Target, a PqqD family protein from Lactobacillales: MFELLLDTEFLTFSDQAVLVKEGYIFEINETGEEIIRMIIKGNDIDDIKLYLFEKFNVVDKHELDNDVDNFVEFLLKNELARRVL

Starting antibody Fv: VH: EVQLVESGPALVKPTQTLTLTCSFSGFSLSTRGIALSWIRQPPGKALEWLALIYFDEDSNYITYSSSLKTRLTISKDTSKSQVVLTMTNMDPVDTATYYCARLVYDKSRNSESFDLWGRGTLVTVSS VL: QPVLTQPPSASGTPGQRVTISCSGSSSNIGYYGVSWYQQVPGTAPKLLIYGDDERPSGVPDRFSGSKSATSASLAISGLQSEDEADYYCAAEDTSLNEYFVFGGGTKLTVL

Folding the sequences together gives this model.
């Protein structure tokens, strides 16, 4: 389970989604935006993977799972999110 | 009895700051996927979403209408079961009924909706 | 702010079926679930439909919702005089920095 850190702001500007932390700006793509919104709503990573797999008729589930894992790792490494037990 | 009750001034002068309070009762905010939001409606006009705040014990997520972001601040006081909206530099065009509403998430549909509304409070900005 | 388009008015006679359309885009209705609200004049809005087609407890089954591509529809069958109200659609949006957006509303008149 994950949550955004309090000092991380999620913004959308003319089709560009960003995360802002301490003056740094992190551009995110459409898939990343959906993952962020699902985290905010209280989904865990397995819920997110299942939803994206079904919604977008993904052909390569292994590649999808890796992309989600890499994005979550990006959030954790940049202190944009934390794990919640 | 699940309730949302808005409170604040009925009349404000141009340039003043409006402060509205939403008092909530009868439900828990410890469950993720629940947010409180402010929505306004000018007399005879459409609903306009203003801001929301997700409640979580250790974090919150806040977002504002893009056109009003520089004028809006939303905050929570969980000890008082309240959410507060502040809107700066009021103008006669901001005359509206202001609603507090609960946004709930349905995981099975991955969708959100406003399932509970306060009765609203009319704020008139004098000319 | 509004990105969802509704007809400004609709009408029907008691017992008839009326539909109200809601037109959006791939960033809102095409992406997220649609909800519908009934507002009787002088009162707060009330949730009628969520998740495109689900009814909350207490909403009669003569209210139904549907969605196709970037458009949604609210249908009211067996129209009754108390259905005279304003109706709003709403959805999340990813493209306009408006986390949630409403339609412009439809005034339904029961003749």
């Amino acid at each position: 389970m994950f949550e955004l850190l309090l000092d991380t702001e999620f913004l959308t500007f003319s089709d560009q989604a960003v995360l802002v932390k301490e003056g740094y700006i992190f551009e995110i793509n459409e898939t990343g935006e959906e993952i962020i919104r699902m985290i905010i709503k209280g989904n865990d990573i397995d819920d997110i993977k299942l939803y994206l797999f079904e919604k977008f008729n993904v052909v390569d589930k292994h590649e999808l799972d890796n992309d989600v894992d890499n994005f979550v790792e990006f959030l954790l490494k940049n202190e944009l999110a934390r794990r919640v037990l | 009895e699940v309730q949302l009750v808005e409170s604040g001034p009925a009349l404000v002068k141009p340039t003043q700051t409006l402060t509205l309070t939403c008092s909530f009762s009868g439900f828990s905010l410890s469950t993720r996927g629940i947010a409180l939001s402010w929505i306004r409606q000018p007399p005879g006009k459409a609903l306009e979403w203003l801001a929301l705040i997700y409640f979580d014990e250790d974090s919150n997520y806040i977002t504002y209408s893009s056109s009003l972001k520089t004028r809006l601040t939303i905050s929570k006081d969980t000890s008082k079961s309240q959410v507060v909206l502040t809107m700066t530099n009021m103008d006669p065009v901001d005359t509206a009924t202001y609603y507090c509403a609960r946004l709930v998430y349905d995981k099975s549909r991955n969708s959100e909706s406003f399932d509970l509304w306060g009765r609203g409070t009319l704020v008139t900005v004098s000319s | 702010q509004p990105v969802l388009t509704q007809p400004p008015s609709a009408s029907g006679t008691p017992g008839q079926r009326v539909t109200i359309s809601c037109s959006g885009s791939s960033s809102n209705i095409g992406y997220y679930g649609v909800s519908w609200y009934q507002q009787v004049p002088g009162t707060a809005p009330k949730l009628l439909i969520y998740g495109d087609d689900e009814r909350p407890s207490g909403v009669p089954d003569r209210f139904s919702g549907s969605k196709s591509a970037t458009s949604a529809s609210l249908a009211i069958s067996g129209l009754q005089s108390e259905d005279e109200a304003d109706y709003y659609c709403a959805a999340e949006d990813t493209s306009l920095n408006e986390y949630f957006v409403f339609g412009g509303g439809t005034k339904l008149t029961v003749l």

The site spans a helical face carrying acidic E30, E33, E34 and D47, basic R37 and K41, and hydrophobic M38, I40, L50 and Y51. It continues over neighbouring strands and loops, including E3, L6, F10, T12 and R82.

Target residues have no prefix. The binder's carry H: or L: for heavy or light chain, numbered sequentially along each chain. The baseline is the best design so far. All structures and binding effects here are model predictions, not experimental findings.

## Step 1: CDR-H3 and L1

H:E112 forms a salt bridge with K41, while L:Y31 rests against E34 and F56 and makes a backbone hydrogen bond to K55. Is predicted binding tighter, looser or the same with H:E112D and L:Y31R?

Looser, so the baseline stays. The model cannot place the variant reliably, leaving no contacts to explain why.

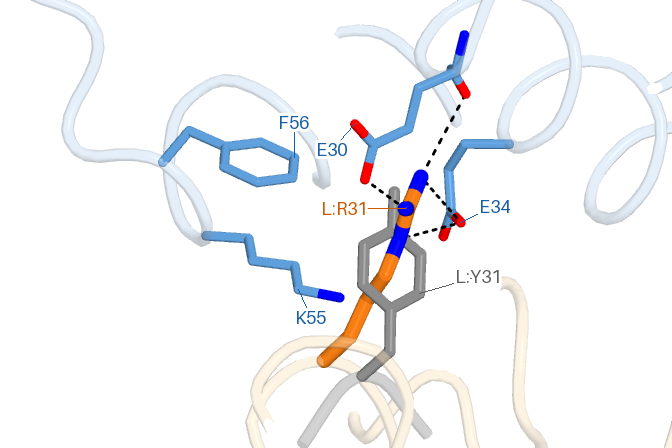
L:Y31R near E30, E34, K55 and F56, with old side chains gray, new ones orange and target residues blue. Dashes in these pictures mark polar contacts in a single prediction; some don't hold up in repeat predictions, and the text doesn't count them.

## Step 2: CDR-H3, L1 and L3

H:N110 hydrogen-bonds to E34 and Y51, L:Y31 lies against E34 and F56, and L:E98 has no lasting contact. Are H:N110F, L:Y31R and L:E98W together predicted to be beneficial, detrimental or neutral?

Beneficial, and all three enter the baseline. H:F110 nestles among M38, D47, L50 and Y51, L:R31 forms salt bridges with E30 and E34, and L:W98 covers R37, I40 and K41. Buried aromatic surface and matched charges probably outweigh the lost bonds, including the bridge from L:E92 to R37. L:Y31R also appeared in step 1, so its companions evidently matter.

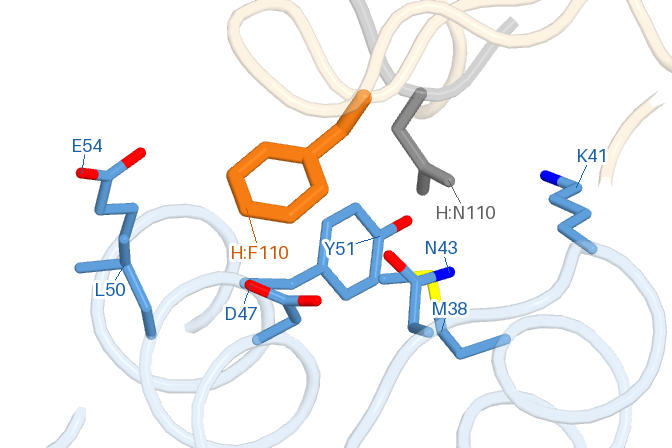
H:N110F beside M38, D47, L50 and Y51.

## Step 3: Heavy-chain loops

H:G33 grazes K41, H:N60 grazes L6, H:Y61 lies against F10 and I40, and H:F110 occupies the patch around M38. Do H:G33I, H:N60S, H:Y61N and H:F110V improve predicted binding?

No, they cause a large regression and are dropped. No dependable pose emerges, though removing two aromatic rings from hydrophobic contacts is a plausible cause.

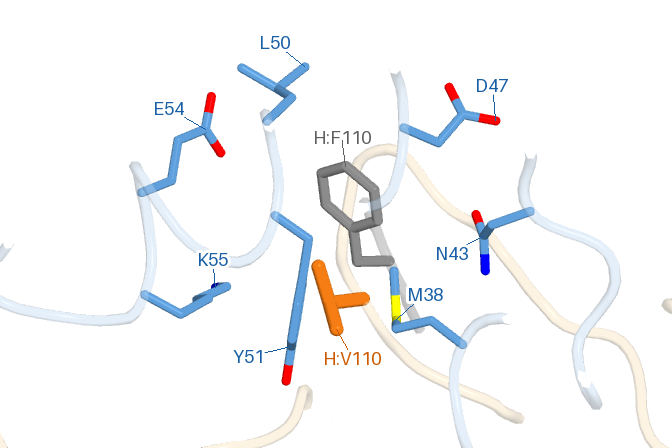
H:F110V overlaid on the baseline pose near M38, L50 and Y51.

## Step 4: CDR-H2 and L3

H:Y54 contacts I40, H:D56 sits near the like-charged E3, L:L96 brushes T12 and F13, and L:W98 covers R37, I40 and K41. Would you expect H:Y54G, H:D56E, L:L96V and L:W98L to loosen the binder's hold?

Yes, the predicted hold loosens, and the baseline stands. H:G54, L:V96 and L:L98 keep no stable contact, while H:E56 presses a negative charge against E3. The smaller side chains probably leave the surface around I40 uncovered.

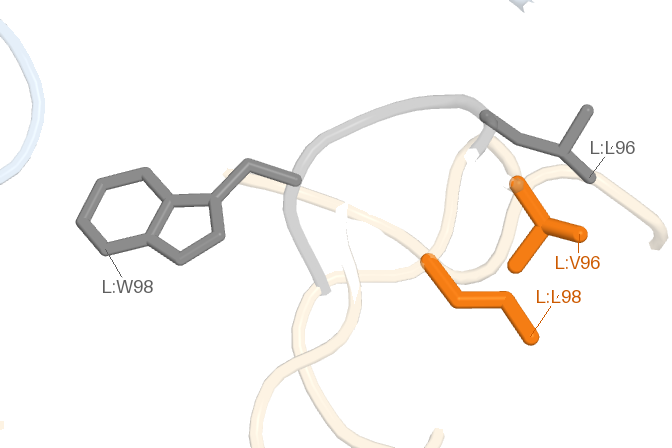
L:W98L and L:L96V, with the old binder overlaid on the new pose and no target residue close enough to draw.

## Step 5: CDR-H2, H3 and L3

H:D56 is near E3, H:E112 leans on K41, L:T94 leans on R37, and L:N97 hydrogen-bonds to T12. Do H:D56L, H:E112D, L:T94R and L:N97G make a poorer predicted binder?

No, a better one, and all four carry forward. H:L56 contacts E3 and I40, H:D112 forms a salt bridge with K41, and L:R94 forms one with E33 while touching E30. L:G97 only skims T12 to S14. Nearby, H:E57 gains a bridge to R82. Less repulsion and better charge pairing probably help, though no substitution can be credited alone.

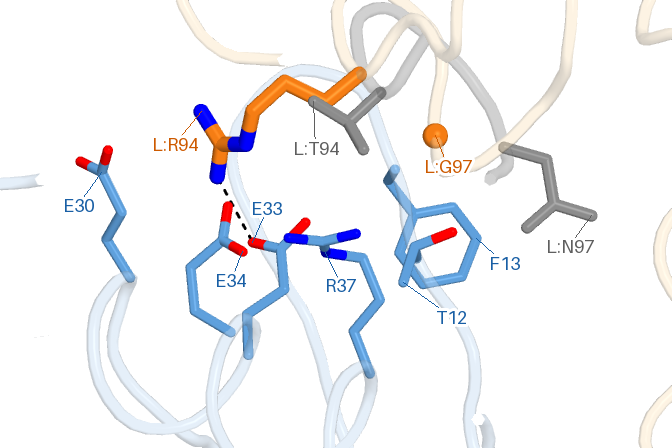
L:T94R and L:N97G near T12, F13, E30, E33 and R37.

## Step 6: CDR-H2 and H3

Neither H:F55 nor H:S111 touches the target consistently. With H:F55L and H:S111A, is modelled binding tighter, looser or unchanged?

Tighter, and both join the baseline. The new residues make no regular contact either. H:N60 now rests on L6 and hydrogen-bonds to its backbone, while H:L56 draws back from E3 and I40, and H:Y54 from K41. The loops may settle differently, but the contacts do not clearly explain the gain.

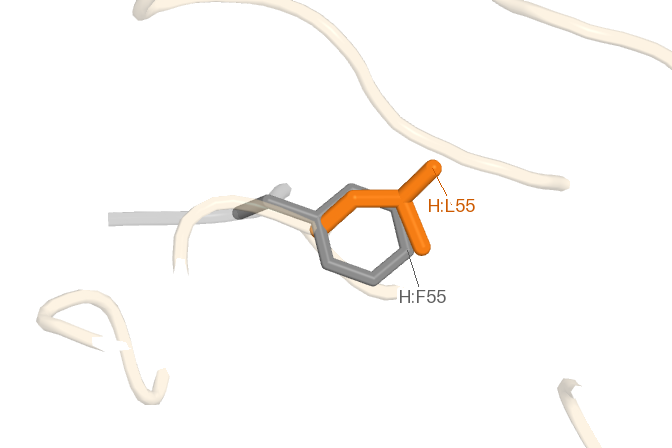
H:F55L, with no target residue close enough to draw.

## Step 7: CDR-H2 and L3

H:Y54 lies against I40, and L:S95 just reaches S14. Which label fits the predicted effect of H:Y54H with L:S95D: beneficial, detrimental or neutral?

Strongly detrimental, so neither is kept. H:H54 still contacts I40 and L:D95 grazes T12, but H:D58 loses its salt bridge to R82 and L:W98 lets go of T12. The harm may be indirect, arising from how neighbouring residues sit.

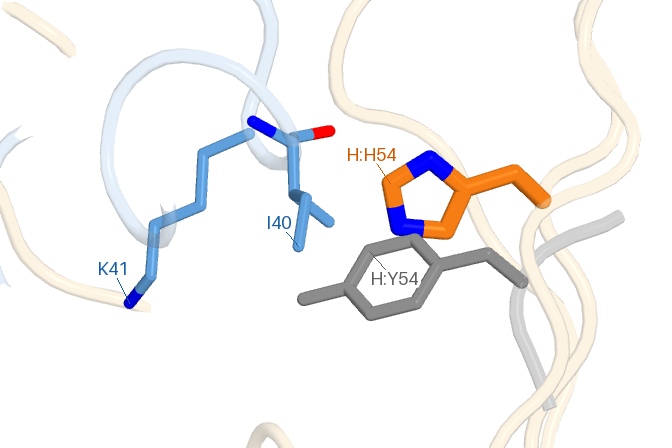
H:Y54H beside I40 and K41.

## Step 8: CDR-H1 and L1

H:R32 contacts M1 and G42 and forms a salt bridge with E3. L:Y32 hydrogen-bonds to E34 and rests on R37. Do H:R32S and L:Y32I represent a predicted improvement?

No, a large regression, and the baseline holds. H:S32 bonds to the backbone of G42, while L:I32 only brushes R37, M38 and Y51. Losing polar partners for two target acids probably contributes.

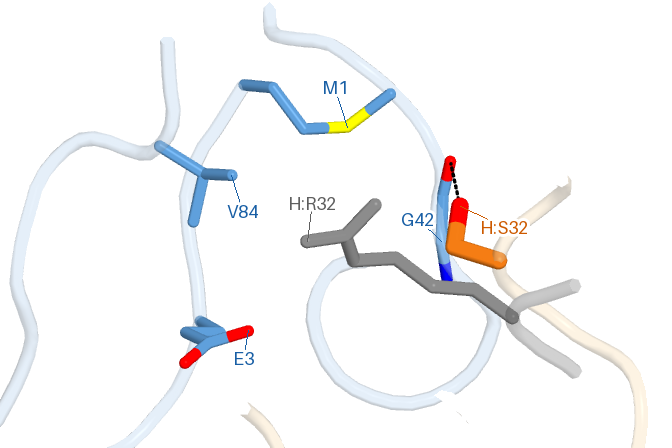
H:R32S near M1, E3, G42 and V84.

## Step 9: CDR-H2 and L3

H:Y54 contacts I40, and L:G97 skims T12 and F13. Would you expect H:Y54V and L:G97Y to weaken the hold?

Yes, the predicted hold is far weaker, and both are discarded. Without a trustworthy pose the cause is uncertain. Valine may cover I40 poorly, or tyrosine may crowd the loop.

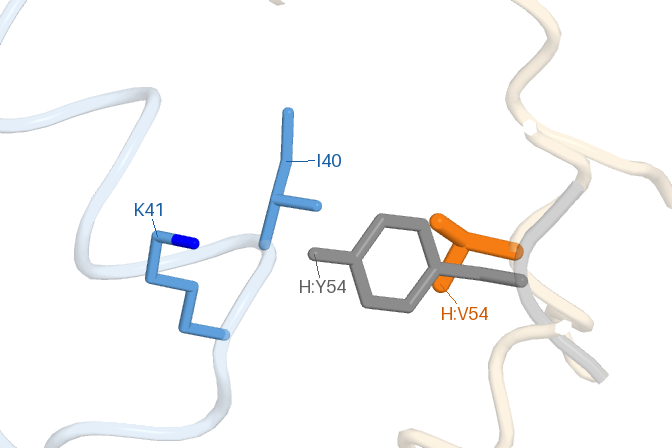
H:Y54V overlaid on the baseline pose near I40 and K41.

## Step 10: CDR-H2 and L3

H:L56 lightly touches E3, and L:E92 forms salt bridges with both R37 and K41. Is the variant with H:L56F and L:E92I a poorer predicted binder?

Yes, far poorer, so the baseline remains. The pose moves, leaving H:F56 without stable contact, L:I92 grazing R82, and H:D58 parted from R82. Isoleucine cannot balance the two positive charges, which plausibly removes an anchor.

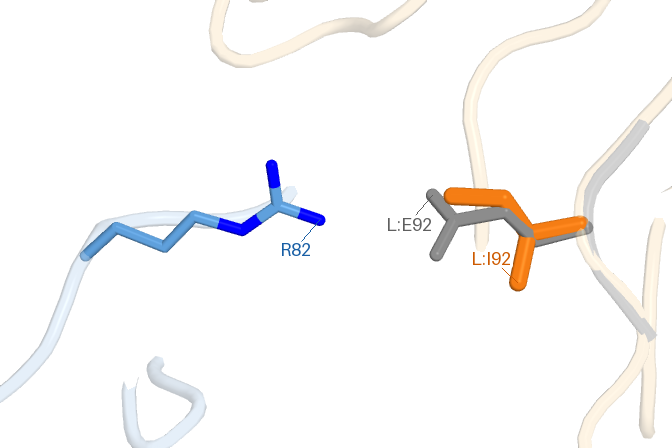
L:E92I near R82, with the old binder overlaid on the new pose.

## Step 11: CDR-H1, H2 and L1

H:G33 brushes I40 and K41, H:L56 brushes E3, H:D58 pairs with R82 close to E3, and L:Y32 bonds to E34. Do H:G33A, H:L56V, H:D58E and L:Y32F give tighter, looser or equal predicted binding?

Much looser, and none is kept. The substitutions look conservative, yet the model finds no reliable placement. Phenylalanine lacks the hydroxyl that could bond to E34, but that is only one possible cause.

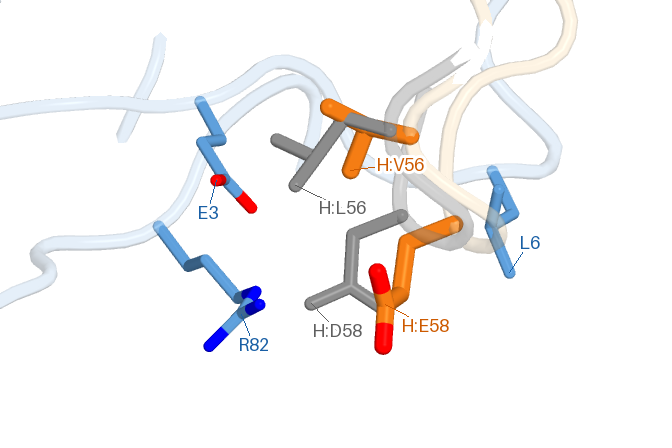
H:D58E and H:L56V overlaid on the baseline pose near E3, L6 and R82.

## Step 12: CDR-H2 and H3

H:N60 bonds to the backbone of L6, and H:F110 contacts M38, D47, L50 and Y51. Are H:N60V and H:F110L predicted to be beneficial, detrimental or neutral?

Highly detrimental, leaving the baseline in place. H:V60 cannot make that side-chain bond and merely grazes L6. H:L110 contacts Y51 and E54 but misses M38, D47 and L50, suggesting that leucine fills this patch less well than a broad ring.

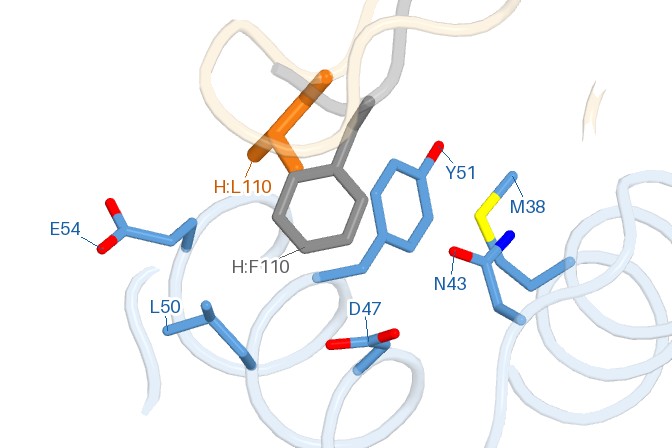
H:F110L near M38, D47, L50, Y51 and E54.

## Step 13: CDR-H1, H2 and L1

H:G33 skims I40 and K41, H:Y54 contacts I40, L:R31 pairs with E30 and E34, and L:Y32 bonds to E34. Does combining H:G33Y, H:Y54F, L:R31Q and L:Y32P improve modelled binding?

No, it brings a steep decline and is set aside. H:Y33 rests on K41 and H:F54 keeps I40, but L:Q31 turns to K55 and L:P32 to Y51. L:R94 picks up E34 while approaching the like-charged R37 and K41. Poorer charge matching is a likely contributor.

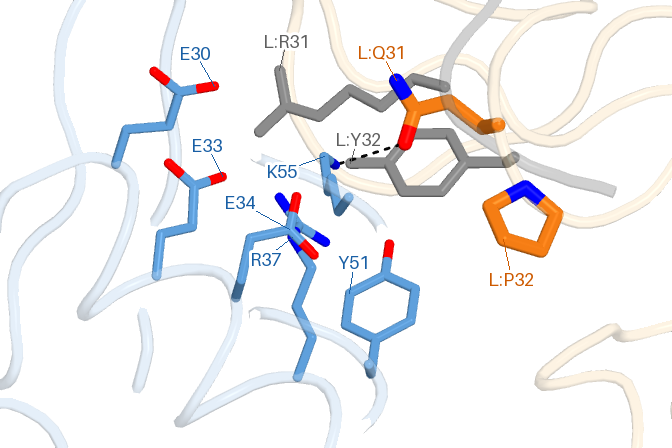
L:R31Q and L:Y32P near E30, E34, R37, Y51 and K55.

## Step 14: CDR-L1 and L3

L:Y32 engages E34 and R37, while L:G97 lightly touches T12 and F13. Would you expect L:Y32Q and L:G97F to loosen the hold?

Yes, the predicted hold loosens greatly, so both are dropped. L:Q32 only grazes R37 and Y51, without the E34 bond. L:F97 settles against T12 and F13, but L:W98 loses T12 and K41, perhaps displaced by the neighbouring ring.

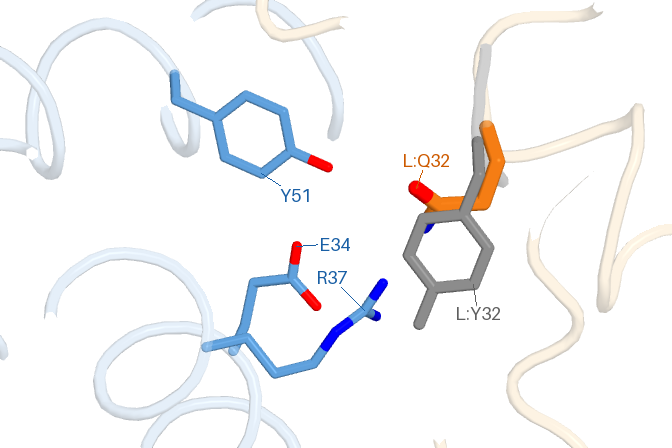
L:Y32Q near E34, R37 and Y51.

## Step 15: CDR-H2 and H3

H:S59 brushes L6 and H:N60 bonds to its backbone. H:Y105 rests on K41 and bonds to N43, and H:F110 fills the M38 patch. Do H:S59F, H:N60L, H:Y105T and H:F110V make a poorer predicted binder?

Yes, a much poorer one, and the baseline stays. The pose is too uncertain to read, although, as in step 3, two contacting aromatics have been removed together.

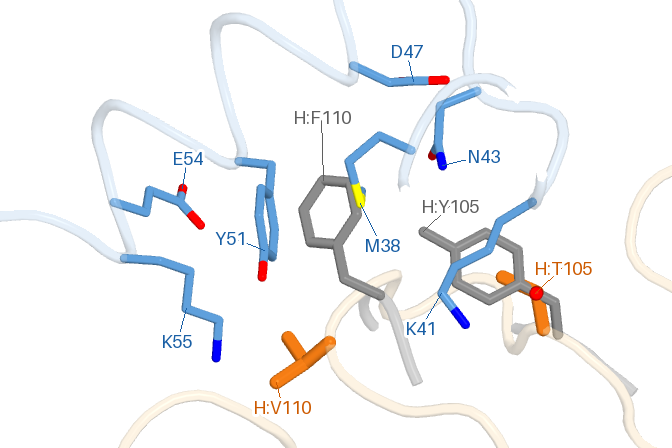
H:F110V and H:Y105T overlaid on the baseline pose near M38, K41, N43 and Y51.

## Step 16: CDR-H2, H3 and L3

H:D58 pairs with R82, H:Y105 contacts K41 and N43, and L:L96 skims T12 to S14. Is computed binding tighter, looser or the same with H:D58W, H:Y105K and L:L96D?

Far looser, and none carries forward. H:W58 just reaches E3, H:K105 keeps N43 but leaves K41, and L:D96 grazes T12. Losing the R82 bridge and the ring against K41 probably costs more than is gained by removing an acid near E3.

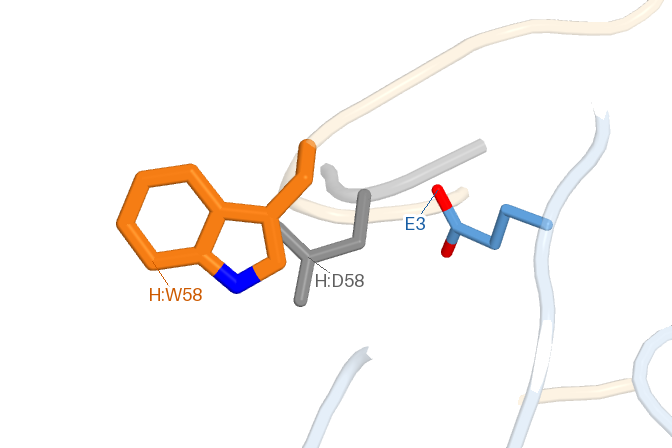
H:D58W near E3, with the old binder overlaid on the new pose.

## Step 17: CDR-H1, H2, L1 and L3

H:R32 pairs with E3, H:D58 pairs with R82, L:Y32 bonds to E34, and L:L96 brushes T12 to S14. Is the predicted effect of H:R32G, H:D58L, L:Y32L and L:L96V beneficial, detrimental or neutral?

Severely detrimental, so the baseline stands. H:G32 grazes K41, H:L58 lies against E3, L:L32 lies against Y51, and L:V96 stays peripheral. Nonpolar contact seems a poor exchange for two salt bridges and a hydrogen bond.

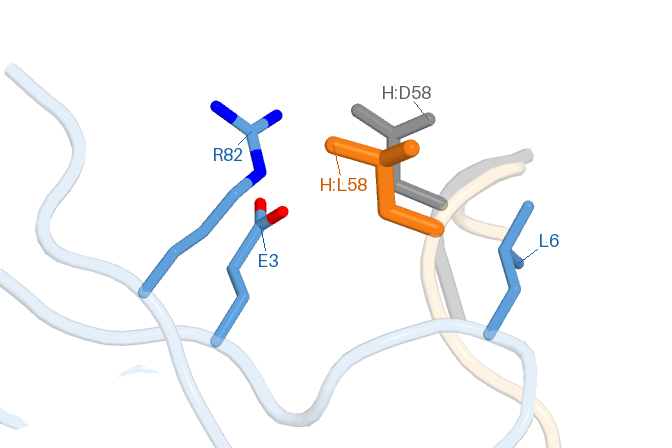
H:D58L near E3, L6 and R82.

## Step 18: CDR-H3 and L3

H:Y105 contacts K41 and N43, H:F110 occupies the M38 patch, and L:E92 bridges R37 and K41. Do H:Y105W, H:F110Q and L:E92V improve predicted binding?

No, they cause a large regression and are discarded. No credible pose is found. Putting a polar group on a hydrophobic patch and a nonpolar one between two positive charges may both hurt.

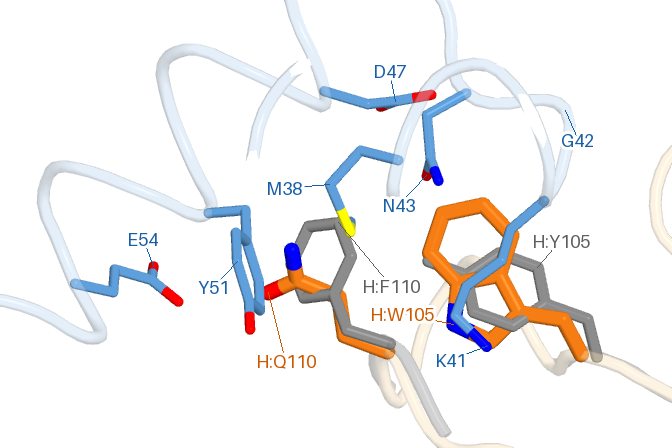
H:Y105W and H:F110Q overlaid on the baseline pose near M38, K41, N43 and Y51.

## What the target wants

The best design comes from step 6 and carries H:F55L, H:D56L, H:N110F, H:S111A, H:E112D, L:Y31R, L:T94R, L:N97G and L:E98W. It is predicted to bind far better than the start, with a confidently modelled interface.

Its sequence: VH: EVQLVESGPALVKPTQTLTLTCSFSGFSLSTRGIALSWIRQPPGKALEWLALIYLLEDSNYITYSSSLKTRLTISKDTSKSQVVLTMTNMDPVDTATYYCARLVYDKSRFADSFDLWGRGTLVTVSS VL: QPVLTQPPSASGTPGQRVTISCSGSSSNIGRYGVSWYQQVPGTAPKLLIYGDDERPSGVPDRFSGSKSATSASLAISGLQSEDEADYYCAAEDRSLGWYFVFGGGTKLTVL

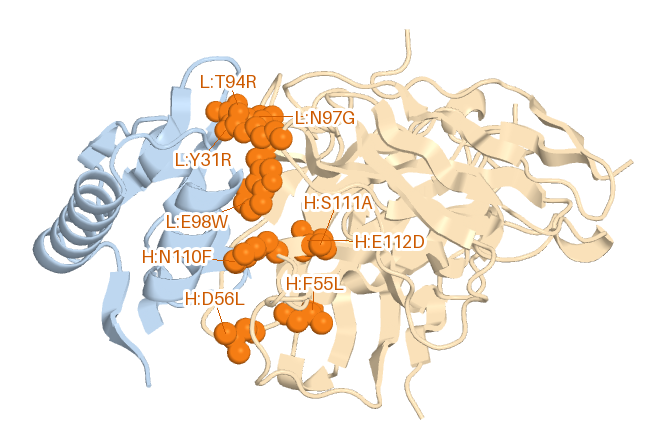
The final complex, with the target pale blue, the binder pale orange and side chains that differ from the start as orange spheres.

Every step changes several residues, so preferences at single positions are inferences. The predictions favor charges matched to each part of the site: arginines at L:31 for E30 and E34, L:94 for E33, and H:32 for E3, plus lysine at H:107 for D47. Acids suit L:92 for R37 and K41, H:112 for K41, and H:58 for R82.

They also favor broad aromatic contacts, with H:F110 on M38, L50 and Y51, L:W98 across F10, T12, R37 and K41, and H:Y54 and H:Y61 on I40. Hydrogen-bonding side chains complete the interface, with L:Y32 reaching E34, H:Y105 reaching N43, and H:N60 reaching the backbone of L6.

The predictions argue against shrinking those rings, replacing paired charges with nonpolar groups, or enlarging the glycines at H:33 and L:97. Every variant that replaces L:Y32 or H:Y54 is predicted to bind worse, even with phenylalanine, though always alongside other substitutions.